# Shaping a minibinder for a lipocalin-like protein

The target is a lipocalin-like domain-containing protein from Chitinophagaceae, or possibly one domain of it.

Target sequence: MKRTASLRYSLIGLTAMTLVFSCTKDKDDLKKPADRILGVWNIVKETEVTYNKTTGAYKDSSSVDIPQGLFTIDFRSNGNVYTRISENGQIALDTFRYELENESLLLIDGDEYIINKFTNDHLITTDYYDDNTSNVKHTLEFKK

Starting binder: ERLTLSGFKEMRRLARQPPLSVRQLSPHLVEVDAEYEGRRYRYLAIRDPATGRRGEIASRAREI

Predicted complex (target, then binder):
């Protein structure tokens, strides 16, 4: 007795309800890019992927998750962006100039950040740099 | 006369140099001294306390 019941119990328990709330990123009115960027964003994740400069071969990947509120960046309509880090009484503030070129490119202090995702509350950028031995793909994730 | 590095790319290149010193300021924040192109700089950086990996530079790098 019971092996058959055990199987039904398992399968019934696995009946998926997981897709009932398929996202519709619904009716959020997408602001114009210049308005969408404005305000305080949390920098929540940084990822680097490193490649050998001569061969192009993958070398290494790393990522850092950053608690919300710890590292913020405030884009203001005056063309400046204000960075703030705050943890345990340590506070660091800086100011950079920025320009937003359509929805595809963000310039901060003249450095180019390719926009991979840009909604009213989620921004993902990629930039590239190198050193003597490596090419690096650097990715930042911002959330409001 | 103190100098600052221009742009995030130069600061990231500095951050890939072996550090001369690292001082923990808080769980996620370190102060780093490093040499780049013959000059010494000080900068703040994010650090993942779970893995010890340094991440994004958190301030302009300033010559010391």
């Amino acid at each position: 007795m019971k092996r058959t019941a055990s199987l039904r119990y398992s399968l019934i328990g696995l009946t998926a309800m997981t897709l009932v709330f398929s996202c519709t990123k619904d009716k959020d009115d997408l602001k114009k890019p210049a308005d969408r960027i404005l305000g305080v964003w949390n920098i929540v994740k940084e990822t680097e992927v490193t490649y050998n400069k001569t061969t192009g071969a993958y070398k290494d990947s790393s990522s850092v998750d950053i608690p919300q509120g710890l590292f913020t960046i405030d884009f203001r309509s005056n063309g400046n962006v204000y960075t703030r880090i705050s943890e345990n009484g340590q506070i660091a503030l800086d100011t950079f100039r920025y320009e937003l070129e359509n929805e595809s490119l963000l310039l901060i202090d003249g450095d180019e950040y390719i926009i991979n995702k840009f909604t009213n509350d989620h921004l993902i950028t990629t930039d590239y740099y190198d050193d003597n031995t490596s090419n690096v793909k650097h990715t930042l994730e911002f959330k409001k | 006369e103190r100098l600052t590095l221009s742009g995030f790319k130069e600061m990231r290149r500095l951050a890939r140099q072996p550090p001369l010193s690292v001082r923990q300021l808080s769980p996620h924040l370190v102060e780093v001294d490093a040499e780049y192109e013959g000059r010494r700089y000080r900068y703040l950086a994010i650090r993942d306390p779970a893995t010890g990996r340094r991440g994004e530079i958190a301030s302009r790098a300033r010559e010391i």

All structures here are computed, and every verdict on stronger, weaker or unchanged binding is a prediction, not a measurement.

## The first helix and its supporting contacts

What happens when the binder takes R12M, A58M and R60V together? Predicted affinity is far lower, and no reliable pose emerges. In the starting design, R12 forms a salt bridge with the target's D127, R60 pairs with its D94 and D109, and A58 rests on its I85. Removing both positive charges may be costly, though no single replacement can be blamed.

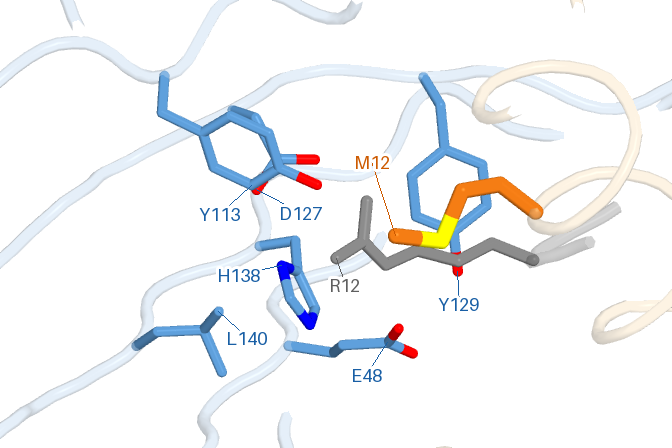
R12M, laid onto the earlier pose near Y113, D127 and H138, with the old side chain gray, the new one orange and target residues blue. Here and below, any dashes link polar atoms that lie close in one sampled model; some don't hold up in repeat predictions, and the text doesn't count them.

How does F8Q compare with the starting design? It is predicted to be harmless. The binder's F8 lies against the target's F96 and I108. Glutamine gives up that packing but keeps the backbone hydrogen bond to target D111, suggesting the ring is dispensable. With no gain, the starting design stays.

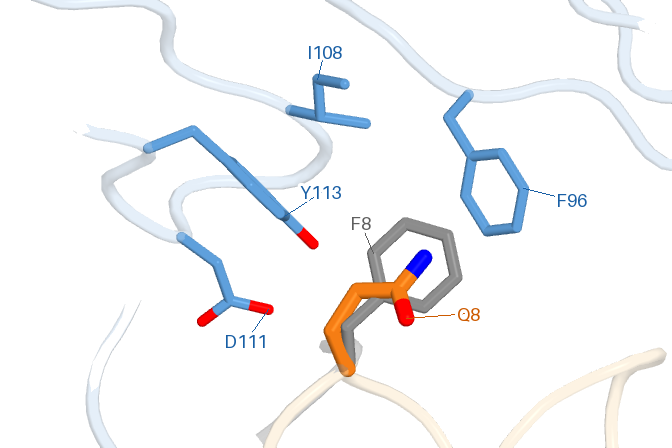
F8Q beside the target's F96, I108 and D111.

What about F8L, R12Y and P27A? The combination is predicted to be very harmful and yields no trustworthy pose. Loop residue P27 had touched the target's E87, while R12 had hydrogen-bonded to its Y113 and H138 besides pairing with D127. Since position 8 tolerates glutamine, the lost arginine is a plausible but unproven cause.

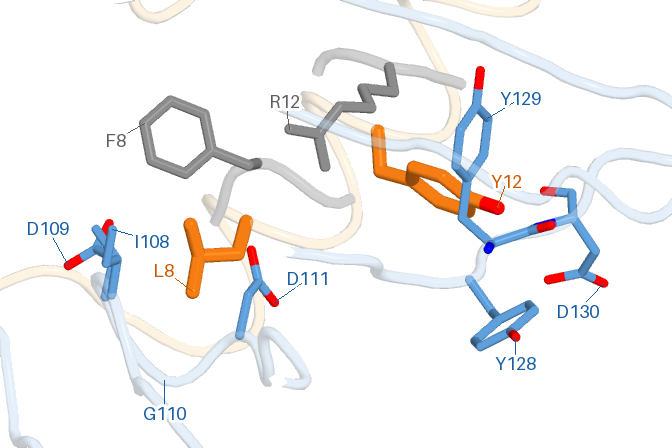
R12Y and F8L, laid onto the earlier pose near the target's D111, Y128 and Y129.

Does K9Q change anything? Predicted affinity is about the same, and the replacement is not kept. Glutamine loses lysine's packing on the target's Y129 but preserves hydrogen bonds to D111 and the Y128 backbone. A positive charge appears unnecessary at this spot on the helix.

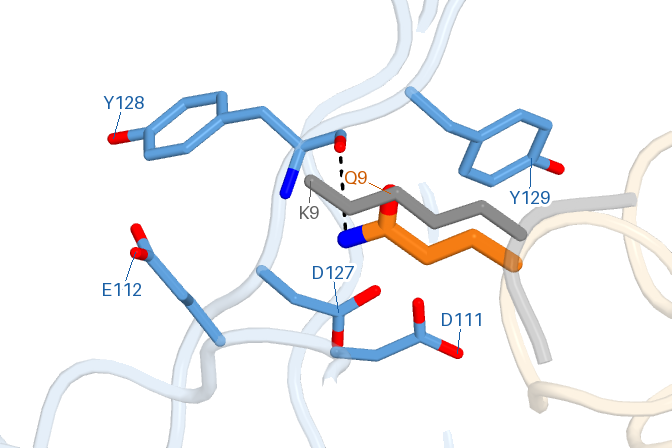
K9Q near the target's D111, Y128 and Y129.

## The third strand, helix and neighboring loops

How does the binder's third strand respond to I46Q? Predicted affinity falls sharply, with no dependable pose. The binder's I46 had nestled against the target's I66 and F71. A polar amide is probably a poor partner for that greasy patch, and this time the loss belongs to one replacement.

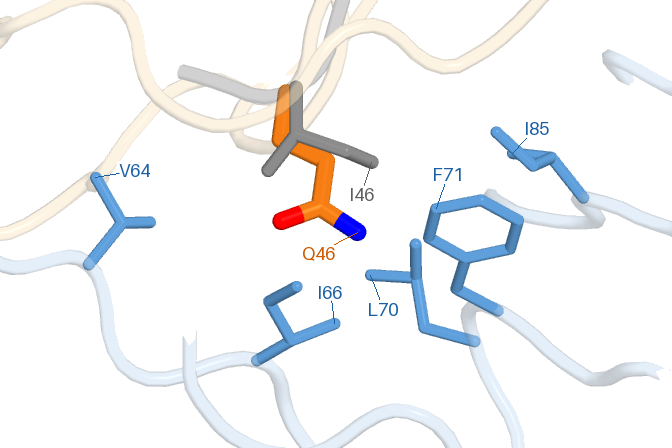
I46Q, laid onto the earlier pose beside the target's I66, L70 and F71.

Where do R12K, R13E and D48E lead? Together they are predicted to be harmful. Lysine keeps the salt bridge to target D127 but lacks arginine's contacts with Y113, Y129 and H138. E13 loses R13's hold on target D130, as might be expected between two acids. The binder's residue 48 still touches target V64, so the helix replacements are the likelier culprits.

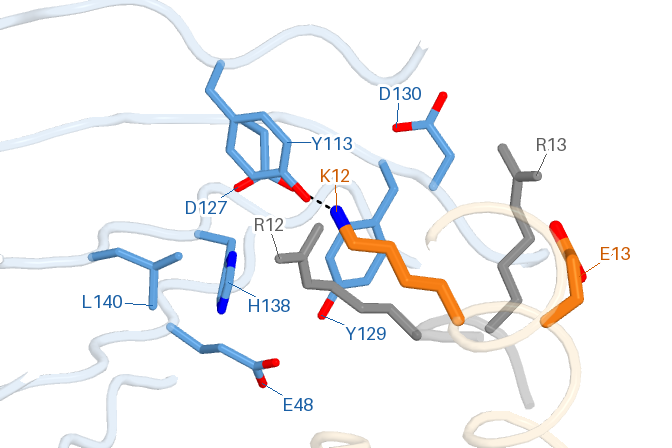
R12K and R13E near the target's D127, D130 and H138.

What does G7M do, just before the helix? Predicted affinity hardly moves, so the starting design remains the best design so far. Glycine only grazes the target's D109 and D111, whereas methionine reaches its T83 and F96. The pose shifts, and contacts lost elsewhere may offset the new packing.

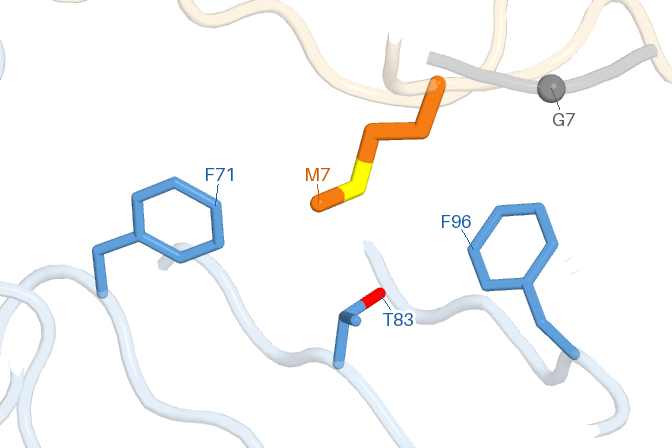
G7M near the target's T83 and F96, with the old binder laid onto the new pose.

## The loops around the third strand

How do S26L, E56Y and R60K fare? Predicted affinity is lower. L26 cannot make serine's hydrogen bond to target E87, and Y56 packs on target H138 without glutamate's hydrogen bond to it. K60 stays beside the target's D94 but loses the salt bridges to D94 and D109. Any of these losses could contribute.

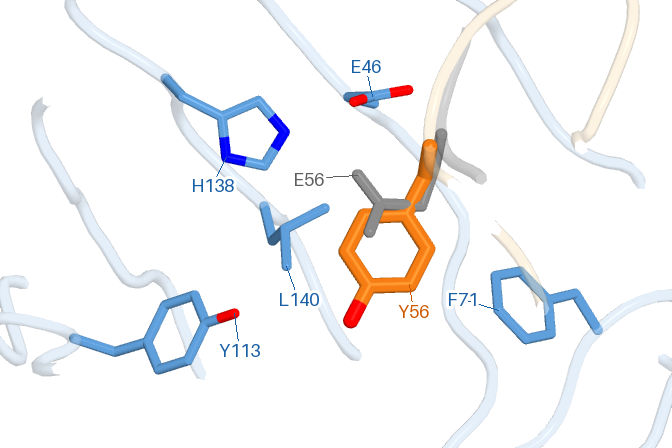
E56Y among the target's E46, F71, H138 and L140.

And E56R on its own? This replacement is predicted to be helpful and gives a new best design so far. The binder's E56 sat near a like charge, the target's E46. Arginine retains the backbone hydrogen bond to that residue and adds a salt bridge to target E48. Trading repulsion for attraction probably outweighs the packing it gives up on F71 and L140.

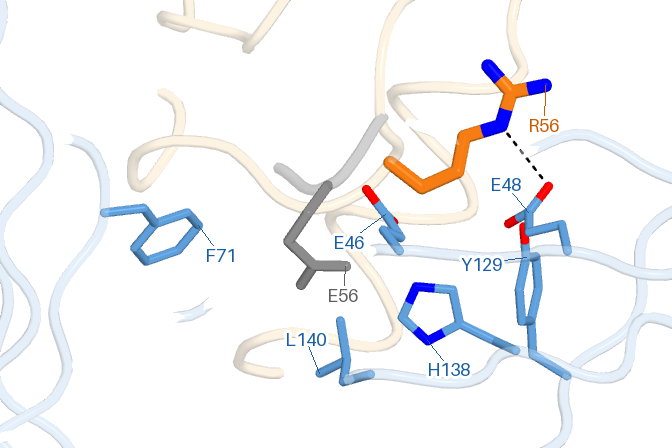
E56R near the target's E46 and E48.

With R56 in place, what comes of R13Q, I46Y and D48N? Predicted affinity is much lower. Q13 no longer holds the target's D130, and N48 loses aspartate's hydrogen bond to the backbone of target D65. Y46 makes its own bond to that backbone and reaches V64, but leaves F71, a partner of the original isoleucine. The damage cannot be divided among them.

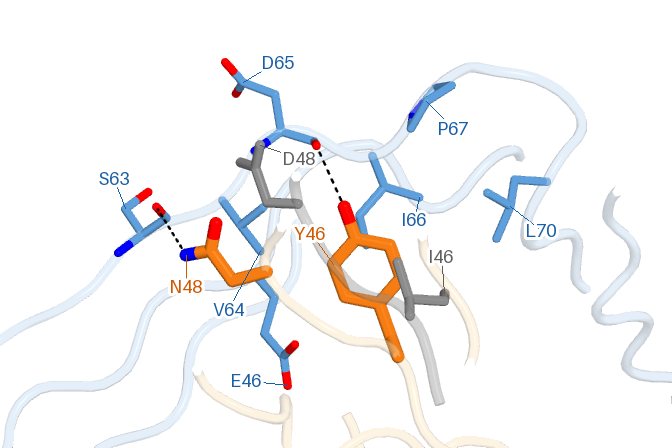
I46Y and D48N near the target's V64, D65 and I66.

## From the helix to the central patch

What is the effect of F8S, S21G and R47I? Predicted affinity is higher, and all three enter the best design so far. S8 exchanges the ring's packing on the target's F96, I108 and Y113 for backbone and side-chain hydrogen bonds to D111. Binder positions 21 and 47 have no lasting target contact before or after. Serine offers the visible explanation, but the others could act through the binder's fold.

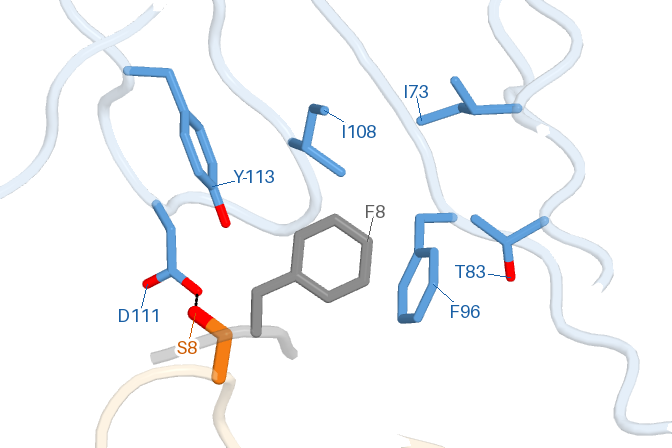
F8S near the target's F96, D111 and Y113.

How does this design take D48N, R56I and A58I? The set is predicted to be strongly harmful. I56 packs on the target's E46 and L140 but forfeits the E48 salt bridge, and N48 again loses the bond to the D65 backbone. I58 moves onto target F71, while the binder's I57 loses both that contact and its backbone bond to target E46. The larger side chain may be crowding its neighbor.

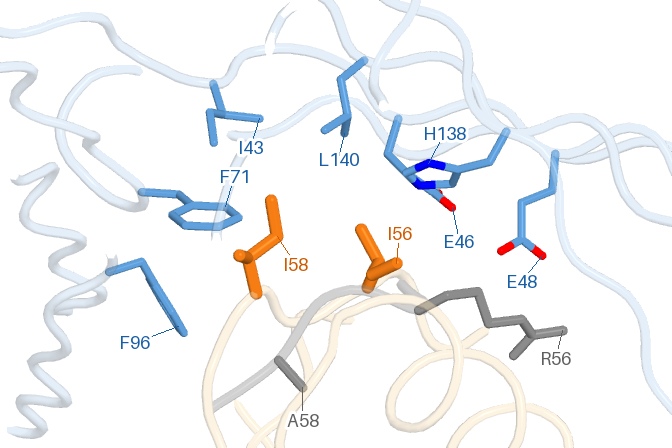
R56I and A58I near the target's E46, E48 and F71.

What follows from K9L, I46Y and R54M? Predicted affinity drops. L9 still packs on target Y129 but loses the hydrogen bond to the Y128 backbone, and M54 gives up only a glancing touch on V64. Y46 keeps the target's F71 this time and hydrogen-bonds to its E46, yet leaves L70, while binder D48 loses its bond to D65. Tyrosine may fit this patch awkwardly.

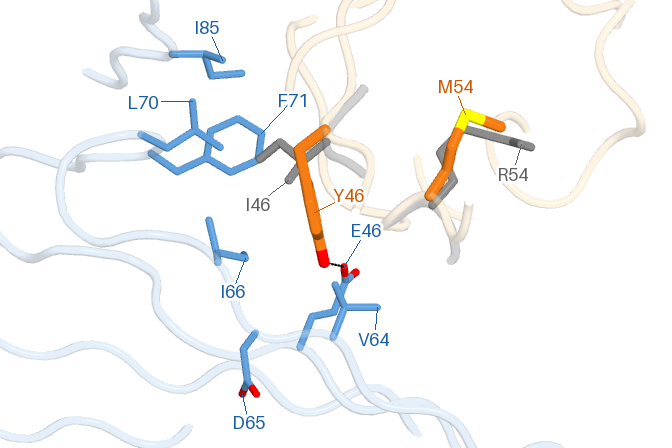
I46Y and R54M near the target's E46, V64, I66 and F71.

## The loop at target E87 and the interface edges

What if I46Y comes with P27H and H28K? Predicted affinity is far lower, and the binder finds no convincing pose. Its H28 had packed on the target's P67 and L70 and hydrogen-bonded to E87, which P27 also touched. Disturbing this loop and the I46 contact together may remove too much support.

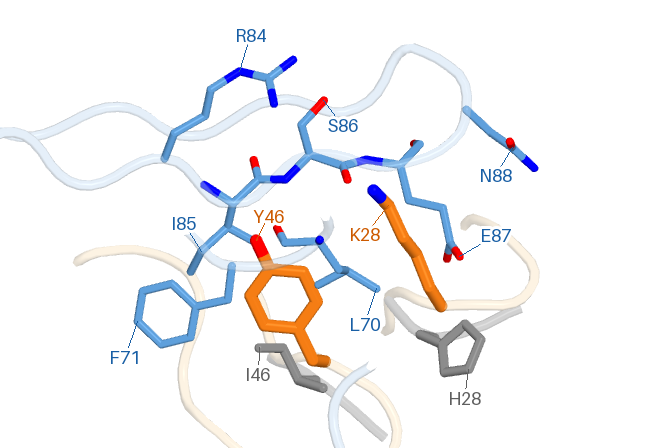
I46Y and H28K, laid onto the earlier pose near the target's L70, F71 and E87.

What do T4S, P27D and G55S bring? They are predicted to be helpful and are carried into the best design so far. D27 makes a backbone hydrogen bond to target E87, where proline, which lacks a backbone NH, only packed. That may matter more than bringing two acids together. Binder position 4 stays clear of the target, and 55 still just brushes its E46 and V64, but neither can be ruled out as a contributor.

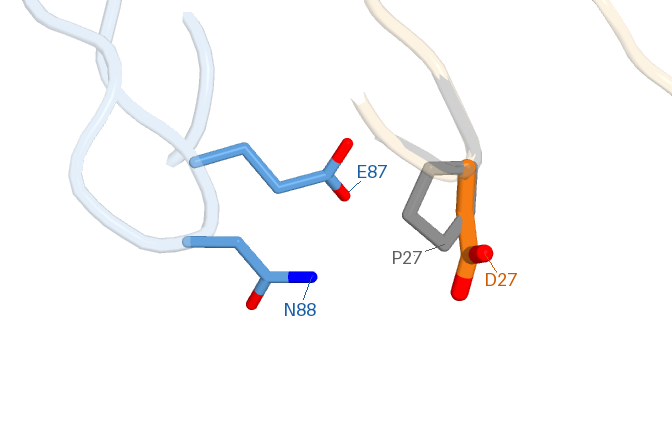
P27D beside the target's E87 and N88.

Does A34S matter in the binder's second strand? It is predicted to be harmless but is not retained. Neither alanine nor serine makes a stable contact with the target, which fits the unchanged outcome.

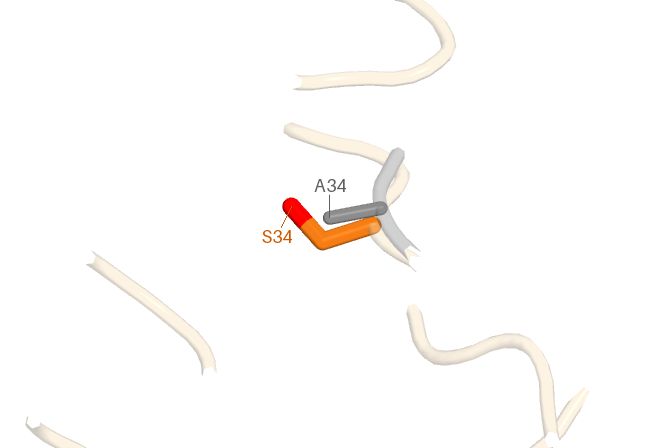
A34S, with no target residue close enough to be drawn.

How do D27N, H28Y and R60I compare? Predicted affinity is lower. N27 preserves the backbone bond to target E87. Y28 keeps histidine's packing and backbone bond but loses its side-chain hydrogen bond to E87. I60 gains packing on target F96 and a backbone bond to D94 at the cost of the D94 salt bridge. The lost side-chain interactions with these acids may explain the decline.

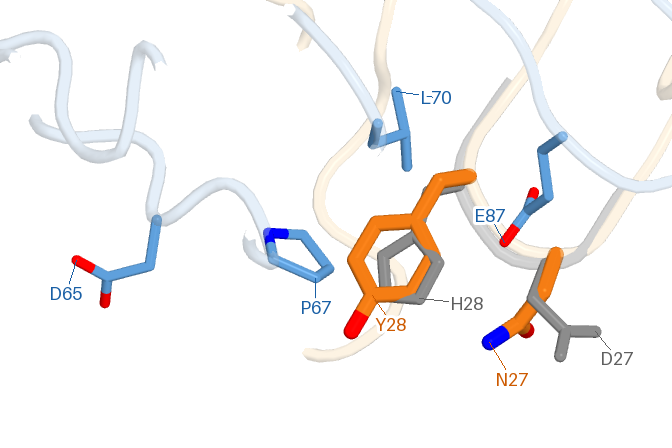
H28Y and D27N near the target's P67, L70 and E87.

What about A34S with R54I and I57V? Predicted affinity is essentially unchanged, and the best design so far stands. S34 remains away from the target, and I54 skims its V64 as arginine did. V57 no longer reaches target I43 but keeps the packing on E46, F71 and L140 and the backbone bond to E46, which seems sufficient.

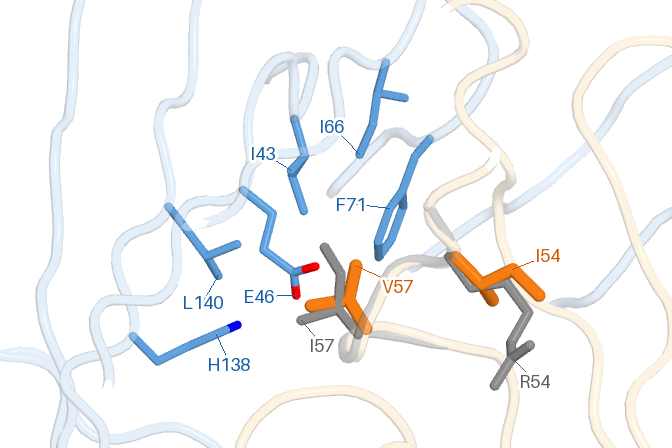
I57V and R54I near the target's I43, E46, F71 and L140.

## What this target wants

The best design overall carries T4S, F8S, S21G, P27D, R47I, G55S and E56R. Its modelled interface is confident, and its predicted affinity is far higher than at the start.

Final binder: ERLSLSGSKEMRRLARQPPLGVRQLSDHLVEVDAEYEGRRYRYLAIIDPATGRRSRIASRAREI

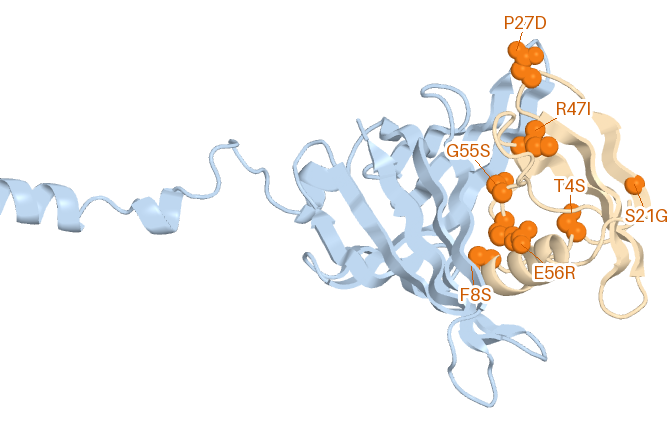
The final complex, with the target pale blue, the binder pale orange and side chains that differ from the start as orange spheres.

The predictions favor positive charges facing the target's acids. The clearest case is binder R56 against target E48. Binder R12, R13 and R60 pair with target D127, D130 and D94, and replacing them always accompanies a predicted loss, though only in combinations. Binder R16, never varied, bridges to target E48 and D131.

They also favor a compact hydrophobic center: isoleucine at binder position 46 against the target's I66, L70 and F71, with isoleucine or valine at 57. Around it, the preferred design uses hydrogen bonds, from binder S8 to target D111, from D48 to the D65 backbone, and from S26, H28 and the backbone of 27 to E87. Binder positions 7, 9, 34 and 54 each accept at least one alternative.

The predictions argue most clearly against glutamine at binder position 46 and glutamate at 56. On the weaker evidence of combined replacements, they also discourage tyrosine at 46, asparagine at 48, bulkier residues at 58, and giving up H28 or the arginines that meet this acidic surface.